Side-chain swaps in a minibinder against prefoldin subunit 6

The target was prefoldin subunit 6 from Wallemia.

Target sequence: MDTEYQQLTQNLDNLVEVRQKLQVQFNENNQVKDEFNKLTPNNTIYKLVGPALVEQDQHESKLNVEKRLDFIKSEIDRTESEIESGQKTIQSIQQSISQQTQQESTE

Starting binder: SAEQFDSPVSGASTEKDKNGKVIVRAFIISGLDAKVFEFRNAEDADKFYNVLADPVKKYYKKNKKLTEKDLKKILKQAKEIADEFKRILKEGNQ

Predicted starting complex, target first:
Amino acid sequence: MDTEYQQLTQNLDNLVEVRQKLQVQFNENNQVKDEFNKLTPNNTIYKLVGPALVEQDQHESKLNVEKRLDFIKSEIDRTESEIESGQKTIQSIQQSISQQTQQESTE
Amino acid sequence: SAEQFDSPVSGASTEKDKNGKVIVRAFIISGLDAKVFEFRNAEDADKFYNVLADPVKKYYKKNKKLTEKDLKKILKQAKEIADEFKRILKEGNQ
């Protein structure tokens, strides 16, 4: 039980860290999306394609940023569900420990 | 998968602040990471070059099909892009 509890709390801590990194990445990609909306037709977007920086269509680049945001959002949602499940499991273990401690005290 | 977002992408725009001074706003995205940079003077162009160059160097190390000659050519393009922004900042803020 103590080892299982420790592994669960370590896994939960890891998931929280992953979720925070994903949130930072989501915020950063939103900033880039905002910059794409400020571009004029004279501004240029480059993508590394093989041995060259190649001009990219602005509309396609905006769509690609939306796909990045959608991917990151789905990863955040998945991670948050895992965190919620882990919290419920840890809470159940804590309640079992508390009940056992009370029974031993009263007799 | 994050692999579909592996290639670096960059771009920039120019604008003027409330005092009429030229600002360059540049961005870089690589993998799931992204950054926006603001440059207000020509000396910052070397920083922008490094912003372009570092992700390209990382991509080069991961991509066995790229040669050292390819890397040199790409970094020359990155330098030319950075020098263009340097020129814009010098001319816009004389």
């Amino acid at each position: 039980m103590d080892t299982e509890y420790q592994q669960l709390t370590q896994n939960l801590d890891n998931l929280v860290e992953v979720r925070q990194k994903l949130q930072v990445q989501f915020n950063e990609n939103n900033q880039v999306k905002d910059e794409f909306n400020k571009l004029t037709p004279n501004n240029t977007i480059y993508k590394l394609v093989g041995p060259a920086l190649v001009e990219q269509d602005q509309h396609e680049s905006k769509l690609n940023v939306e796909k990045r945001l959608d991917f990151i959002k789905s990863e955040i949602d998945r991670t948050e569900s895992e965190i919620e499940s882990g919290q419920k499991t840890i809470q159940s273990i804590q309640q079992s420990i508390s009940q056992q401690t009370q029974q031993e005290s009263t007799e | 998968s994050a692999e579909q977002f592996d290639s670096p992408v960059s771009g920039a725009s120019t604008e003027k602040d409330k005092n009429g001074k030229v600002i360059v706003r540049a961005f870089i995205i690589s993998g799931l990471d992204a950054k926006v940079f603001e440059f207000r003077n020509a000396e910052d162009a070397d920083k922008f070059y490094n912003v372009l160059a570092d992700p390209v160097k990382k991509y080069y190390k991961k991509n066995k099909k790229l040669t050292e000659k390819d890397l040199k050519k790409i970094l020359k393009q990155a330098k030319e892009i950075a020098d263009e922004f340097k020129r814009i900042l010098k001319e816009g803020n004389q």

All structures and outcomes here were computed rather than measured, and real binding may differ.

1. In the presence of P8T and I81L, predicted binding was diminished relative to the starting design. In the binder's first strand, Thr8 kept the backbone hydrogen bond to target Leu48 but lost proline's packing against it. Binder Ser7, Tyr59 and Ile74 also lost contact with that leucine, while Ser13 gained a hydrogen bond to target Glu35. Binder Leu81 still met target Tyr46, so loosening around Leu48 seemed the likelier cause, though neither swap was tested alone.

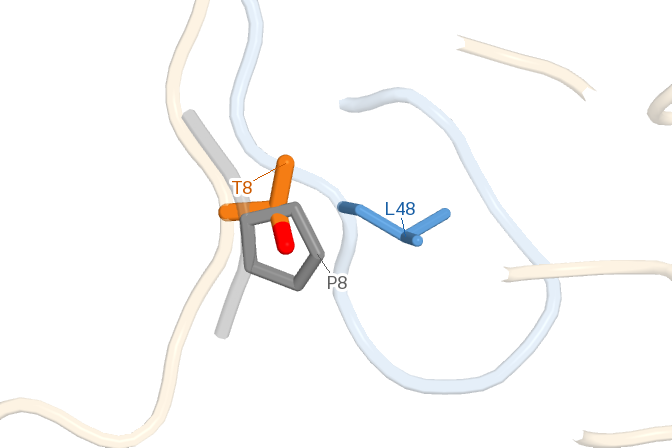
P8T beside target Leu48, with the old side chain gray, the new one orange and target residues blue. Dashes in these pictures mark polar contacts in a single prediction; the text follows the consensus of the predictions, so the two can differ.

2. Due to Y59Q and E68K, the modelled interaction was undermined. Tyr59, in the binder's first helix, had rested against target Leu48, which glutamine hardly reached. Binder position 68 made no lasting contact before or after, suggesting that lost cover over the leucine mattered more.

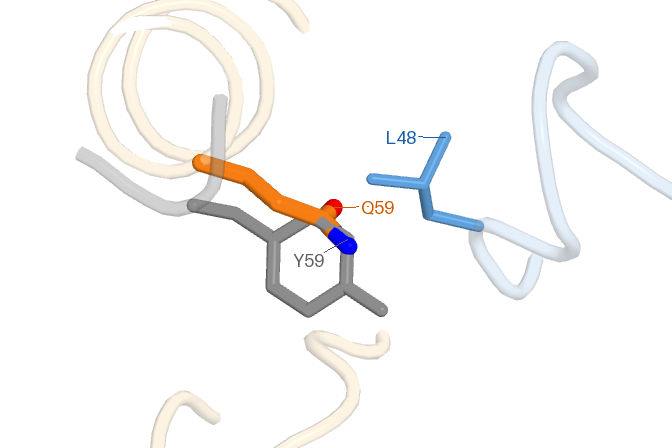
Y59Q beside target Leu48.

3. The L32K and A34S swaps were predicted to leave the binder far less able to bind. Its loop residue Leu32 had lain against target Gln25, Phe71 and Ile72, and its Ala34 against target Glu28 and Asn29. The variant could not be placed reliably, so the cost of bringing a charge to a hydrophobic patch remained only a plausible explanation.

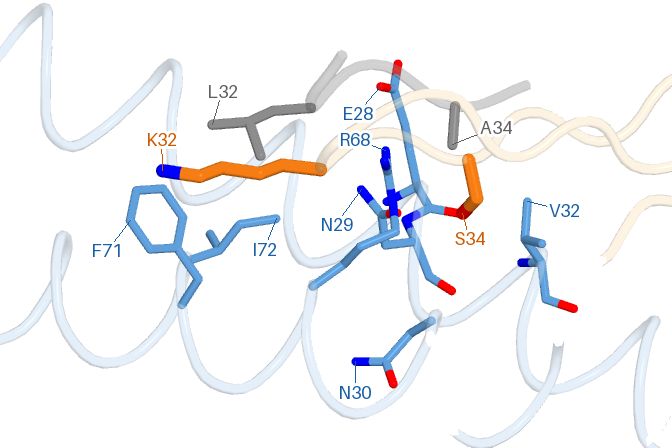
L32K and A34S laid onto the earlier pose, with target Glu28, Asn29, Phe71 and Ile72 among the residues drawn.

4. With I29E, predicted binding appeared diminished. Ile29, in the binder's second strand, had packed against target Val32 and Arg68. Glutamate might have paired with the arginine, but no dependable pose emerged. Burying a carboxylate beside valine was probably too costly.

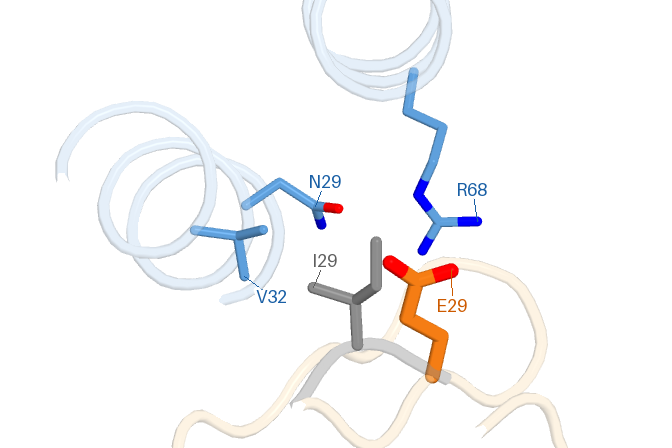
I29E near target Asn29, Val32 and Arg68.

5. Due to A78P, the computed interaction was severely undermined. Binder Ala78 had only grazed target Leu53, and the variant's placement was uncertain. Proline lacks the amide hydrogen needed within a helix, so it probably distorted the second helix, which carried several interface residues.

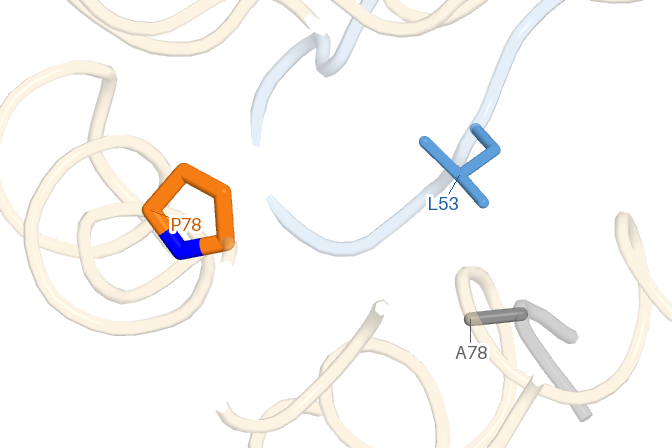
A78P laid onto the earlier pose, near target Leu53.

6. The S10F variant was predicted to be far better able to bind and became the best design so far. Binder Ser10, in the first strand, had offered only a backbone hydrogen bond to target Tyr46. Phenylalanine preserved it and added packing against target Leu53, presumably supporting the strand pairing with buried hydrophobic surface.

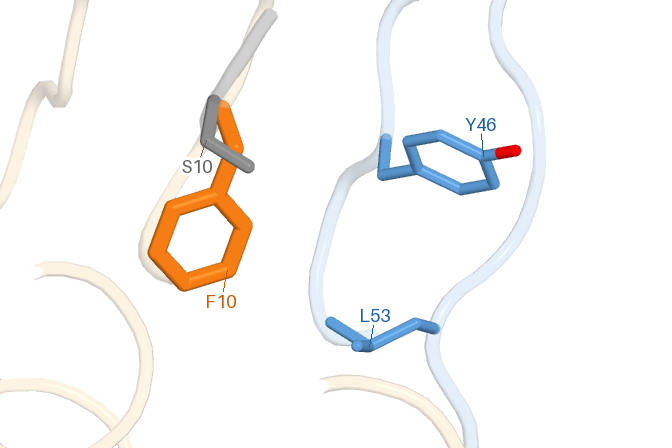
S10F beside target Tyr46 and Leu53.

7. With S13F and G31W added to the Phe10 design, predicted binding was greatly diminished. Binder Phe13 reached target Glu35, Lys38 and Leu39, where serine had made little contact, and binder Trp31 retained glycine's backbone hydrogen bond to target Arg68. These contacts did not explain the loss. The binder's loop may have needed glycine's conformational freedom, but the swaps were not separated.

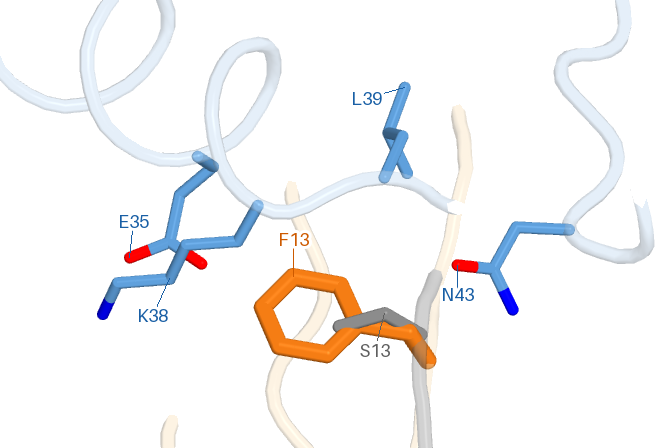
S13F among target Glu35, Lys38, Leu39 and Asn43.

8. After L66F, the modelled interaction was essentially undisturbed. This binder loop residue exchanged packing against target Pro51 for packing against Leu48. One nonpolar contact apparently compensated for the other, and the swap was not kept.

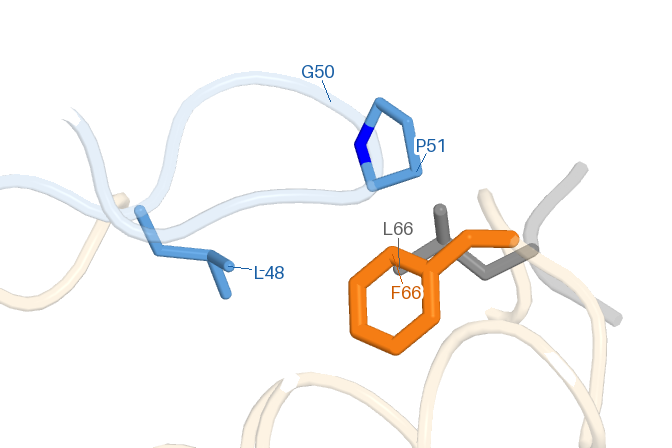
L66F near target Leu48, Gly50 and Pro51.

9. The S1H and F5Y variant was expected to bind about as well as the best design so far, and was set aside. Binder position 1 only brushed target Phe71 in either form. Binder Tyr5 lost phenylalanine's contact with target Lys67 but stayed against Arg68 and Phe71, suggesting that either aromatic ring served.

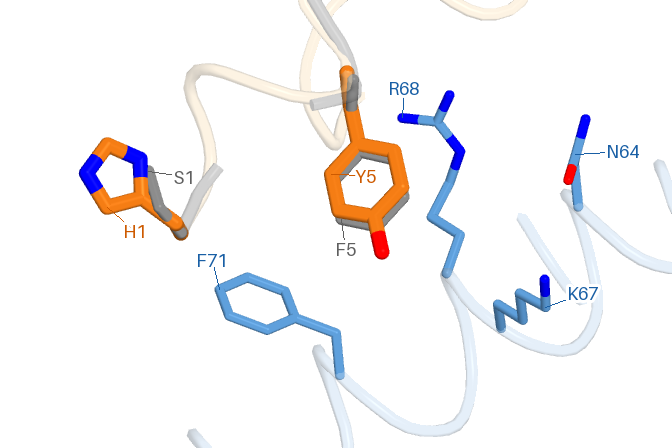
F5Y and S1H near target Asn64, Lys67, Arg68 and Phe71.

10. In the presence of L32T and L66I, predicted binding fell sharply. Binder Thr32 hydrogen-bonded to target Gln25 in place of binder Asp33, but gave up leucine's packing against target Phe71 and Ile72. Binder position 66 also lost its contact with target Pro51. Either loss could have contributed, although the result agreed with trial 3 in suggesting a need for hydrophobic bulk at position 32.

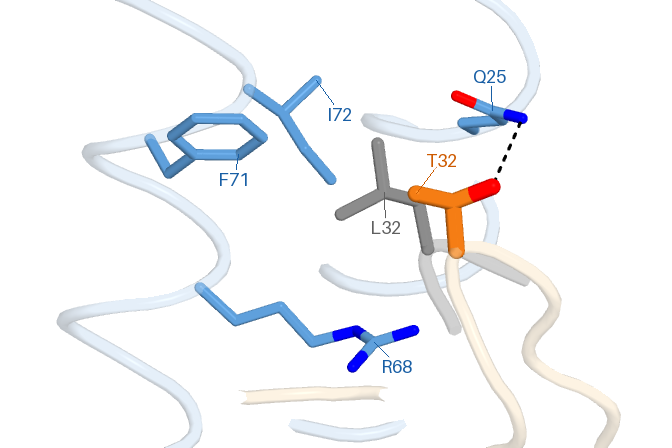
L32T among target Gln25, Arg68, Phe71 and Ile72.

11. Due to S1G and S7Y, the computed interaction was weakened. Binder position 1 remained marginal. In the binder's opening loop, Tyr7 still lay against target Lys47 but lacked serine's hydrogen bond to the backbone of target Leu48. Tyrosine probably held its hydroxyl too far out to make that bond.

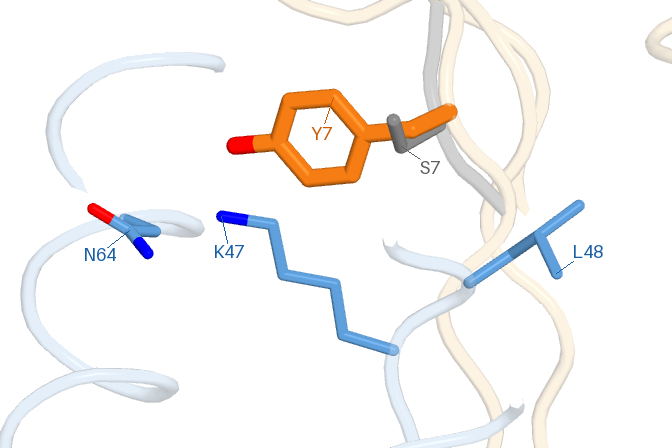
S7Y near target Lys47, Leu48 and Asn64.

12. A78P, now made in the Phe10 design, was again predicted to leave the binder far less able to bind. As before, alanine had scarcely touched target Leu53, and proline gave no reliable pose. Better strand packing evidently could not offset the presumed damage to the helix.

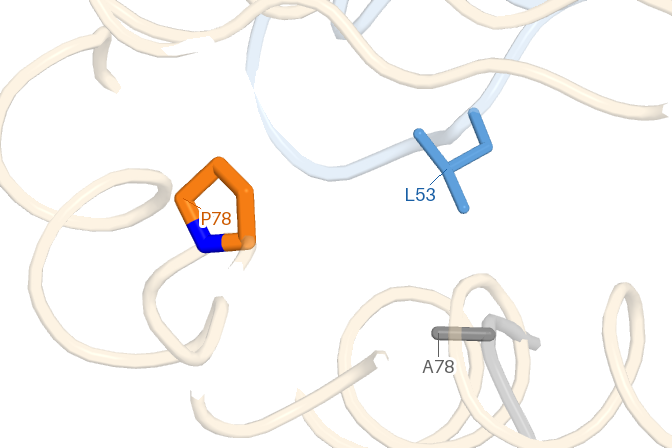
A78P laid onto the Phe10 design's pose, near target Leu53.

13. With A2E, predicted binding appeared unaffected, and the swap was not retained. Binder Glu2 leaned on target Phe71 as alanine had. So close to the chain's end, its charge could probably remain in water.

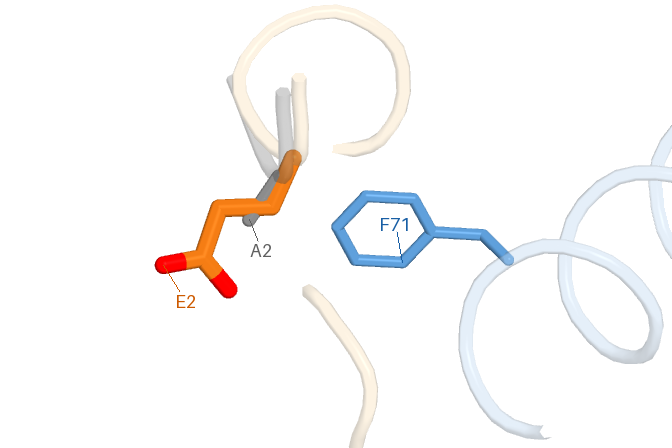
A2E beside target Phe71.

14. Due to P8I and F10V, the modelled interaction was reinforced, and this variant became the best design so far. Binder Ile8 kept both the backbone hydrogen bond and the packing with target Leu48. Binder Val10 stayed paired with target Tyr46 and packed against it instead of Leu53. Farther along, binder Ser13 hydrogen-bonded to target Glu35 and binder Glu15 formed a salt bridge with target Lys38, while the bridge from binder Arg25 to Glu35 disappeared. Both new residues were hydrophobic and beta-branched, which may have steadied the strand, but neither could be credited alone.

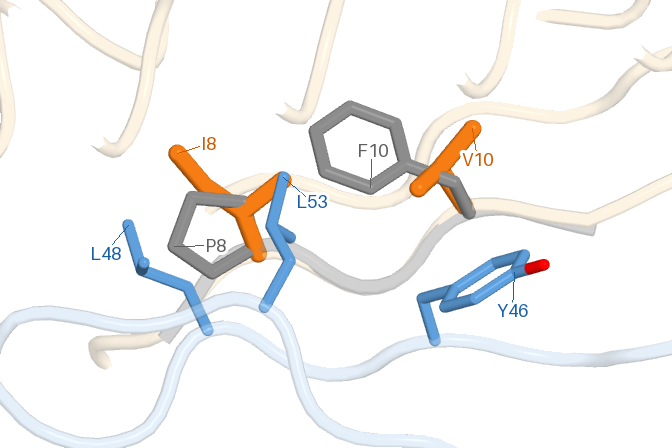
F10V and P8I beside target Tyr46, Leu48 and Leu53.

15. The A34V and Y59K variant was predicted to be much less able to bind. In the binder's third strand, Val34 added contact with target Val32 but lost alanine's backbone hydrogen bond to target Glu28. Binder Lys59 still touched target Leu48, while binder Phe27 parted from target Ile45. Crowding at position 34, a charge beside the leucine, or both may have been responsible.

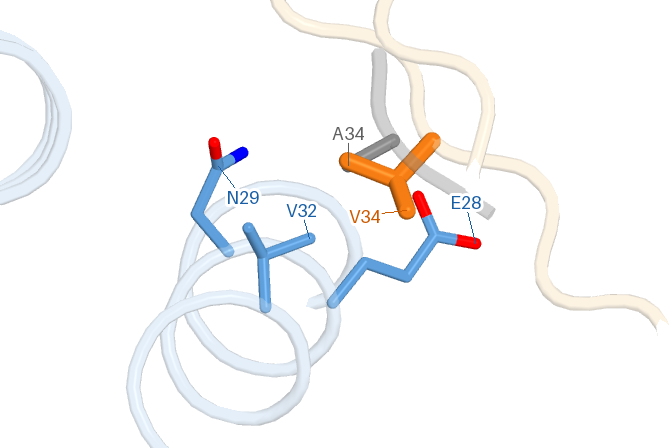
A34V against target Glu28, Asn29 and Val32.

16. In the presence of G31I and I81L, predicted binding was greatly diminished. Binder Gly31 had bonded through its backbone to target Arg68, and binder Ile81 had covered target Tyr46 and Leu53. The variant had no trustworthy pose. Since Leu81 had still packed in trial 1, and Gly31 had also been replaced in trial 7, suspicion fell on losing the glycine, without proof.

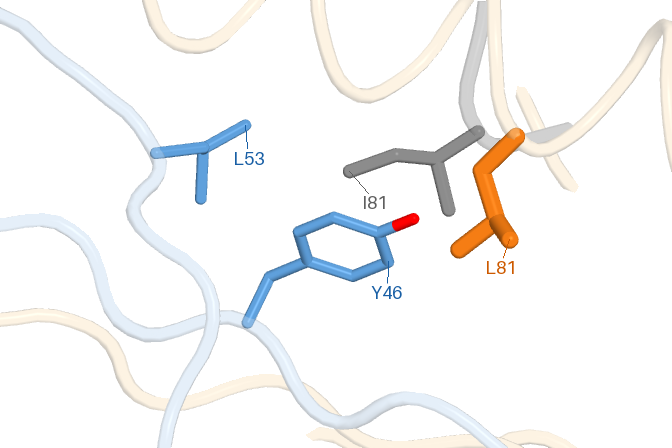
I81L laid onto the earlier pose, near target Tyr46 and Leu53.

The best design overall came from trial 14. It differed from the start by P8I and S10V and was predicted to bind far better.

Final binder: SAEQFDSIVVGASTEKDKNGKVIVRAFIISGLDAKVFEFRNAEDADKFYNVLADPVKKYYKKNKKLTEKDLKKILKQAKEIADEFKRILKEGNQ

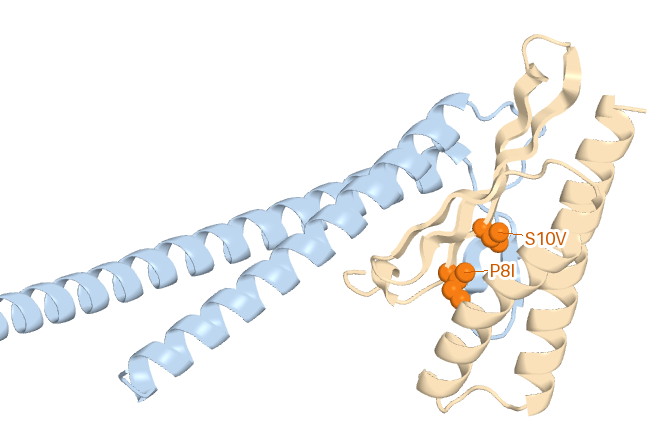
The final complex, with the target pale blue, the binder pale orange and the side chains changed by P8I and S10V as orange spheres.

The predictions favored a binder that engaged both the target's strands and its helices. Binder positions 8 and 10 paired backbone to backbone with target Leu48 and Tyr46, and did best with hydrophobic side chains, with a small hydrogen-bonding serine at position 7. Binder Tyr59, Ile74 and Ile81 supplied further nonpolar cover across target Tyr46, Leu48, Pro51 and Leu53.

Against the helices, the predictions favored hydrophobic binder residues: Phe27 and Ile29 over target Val32, Leu32 against target Phe71 and Ile72, and an aromatic ring at position 5 against target Arg68 and Phe71. The binder's small Gly31 and Ala34 offered backbone hydrogen bonds, while its Ser13 and Glu15 made polar contacts with target Glu35 and Lys38.

The predictions disfavored proline at binder position 78 and glutamate at 29. Less certainly, because the swaps came in pairs, they disfavored polar or charged replacements at 8, 32 and 59, and added bulk at 7, 13, 31 and 34. Extra contacts alone did not ensure better predicted binding.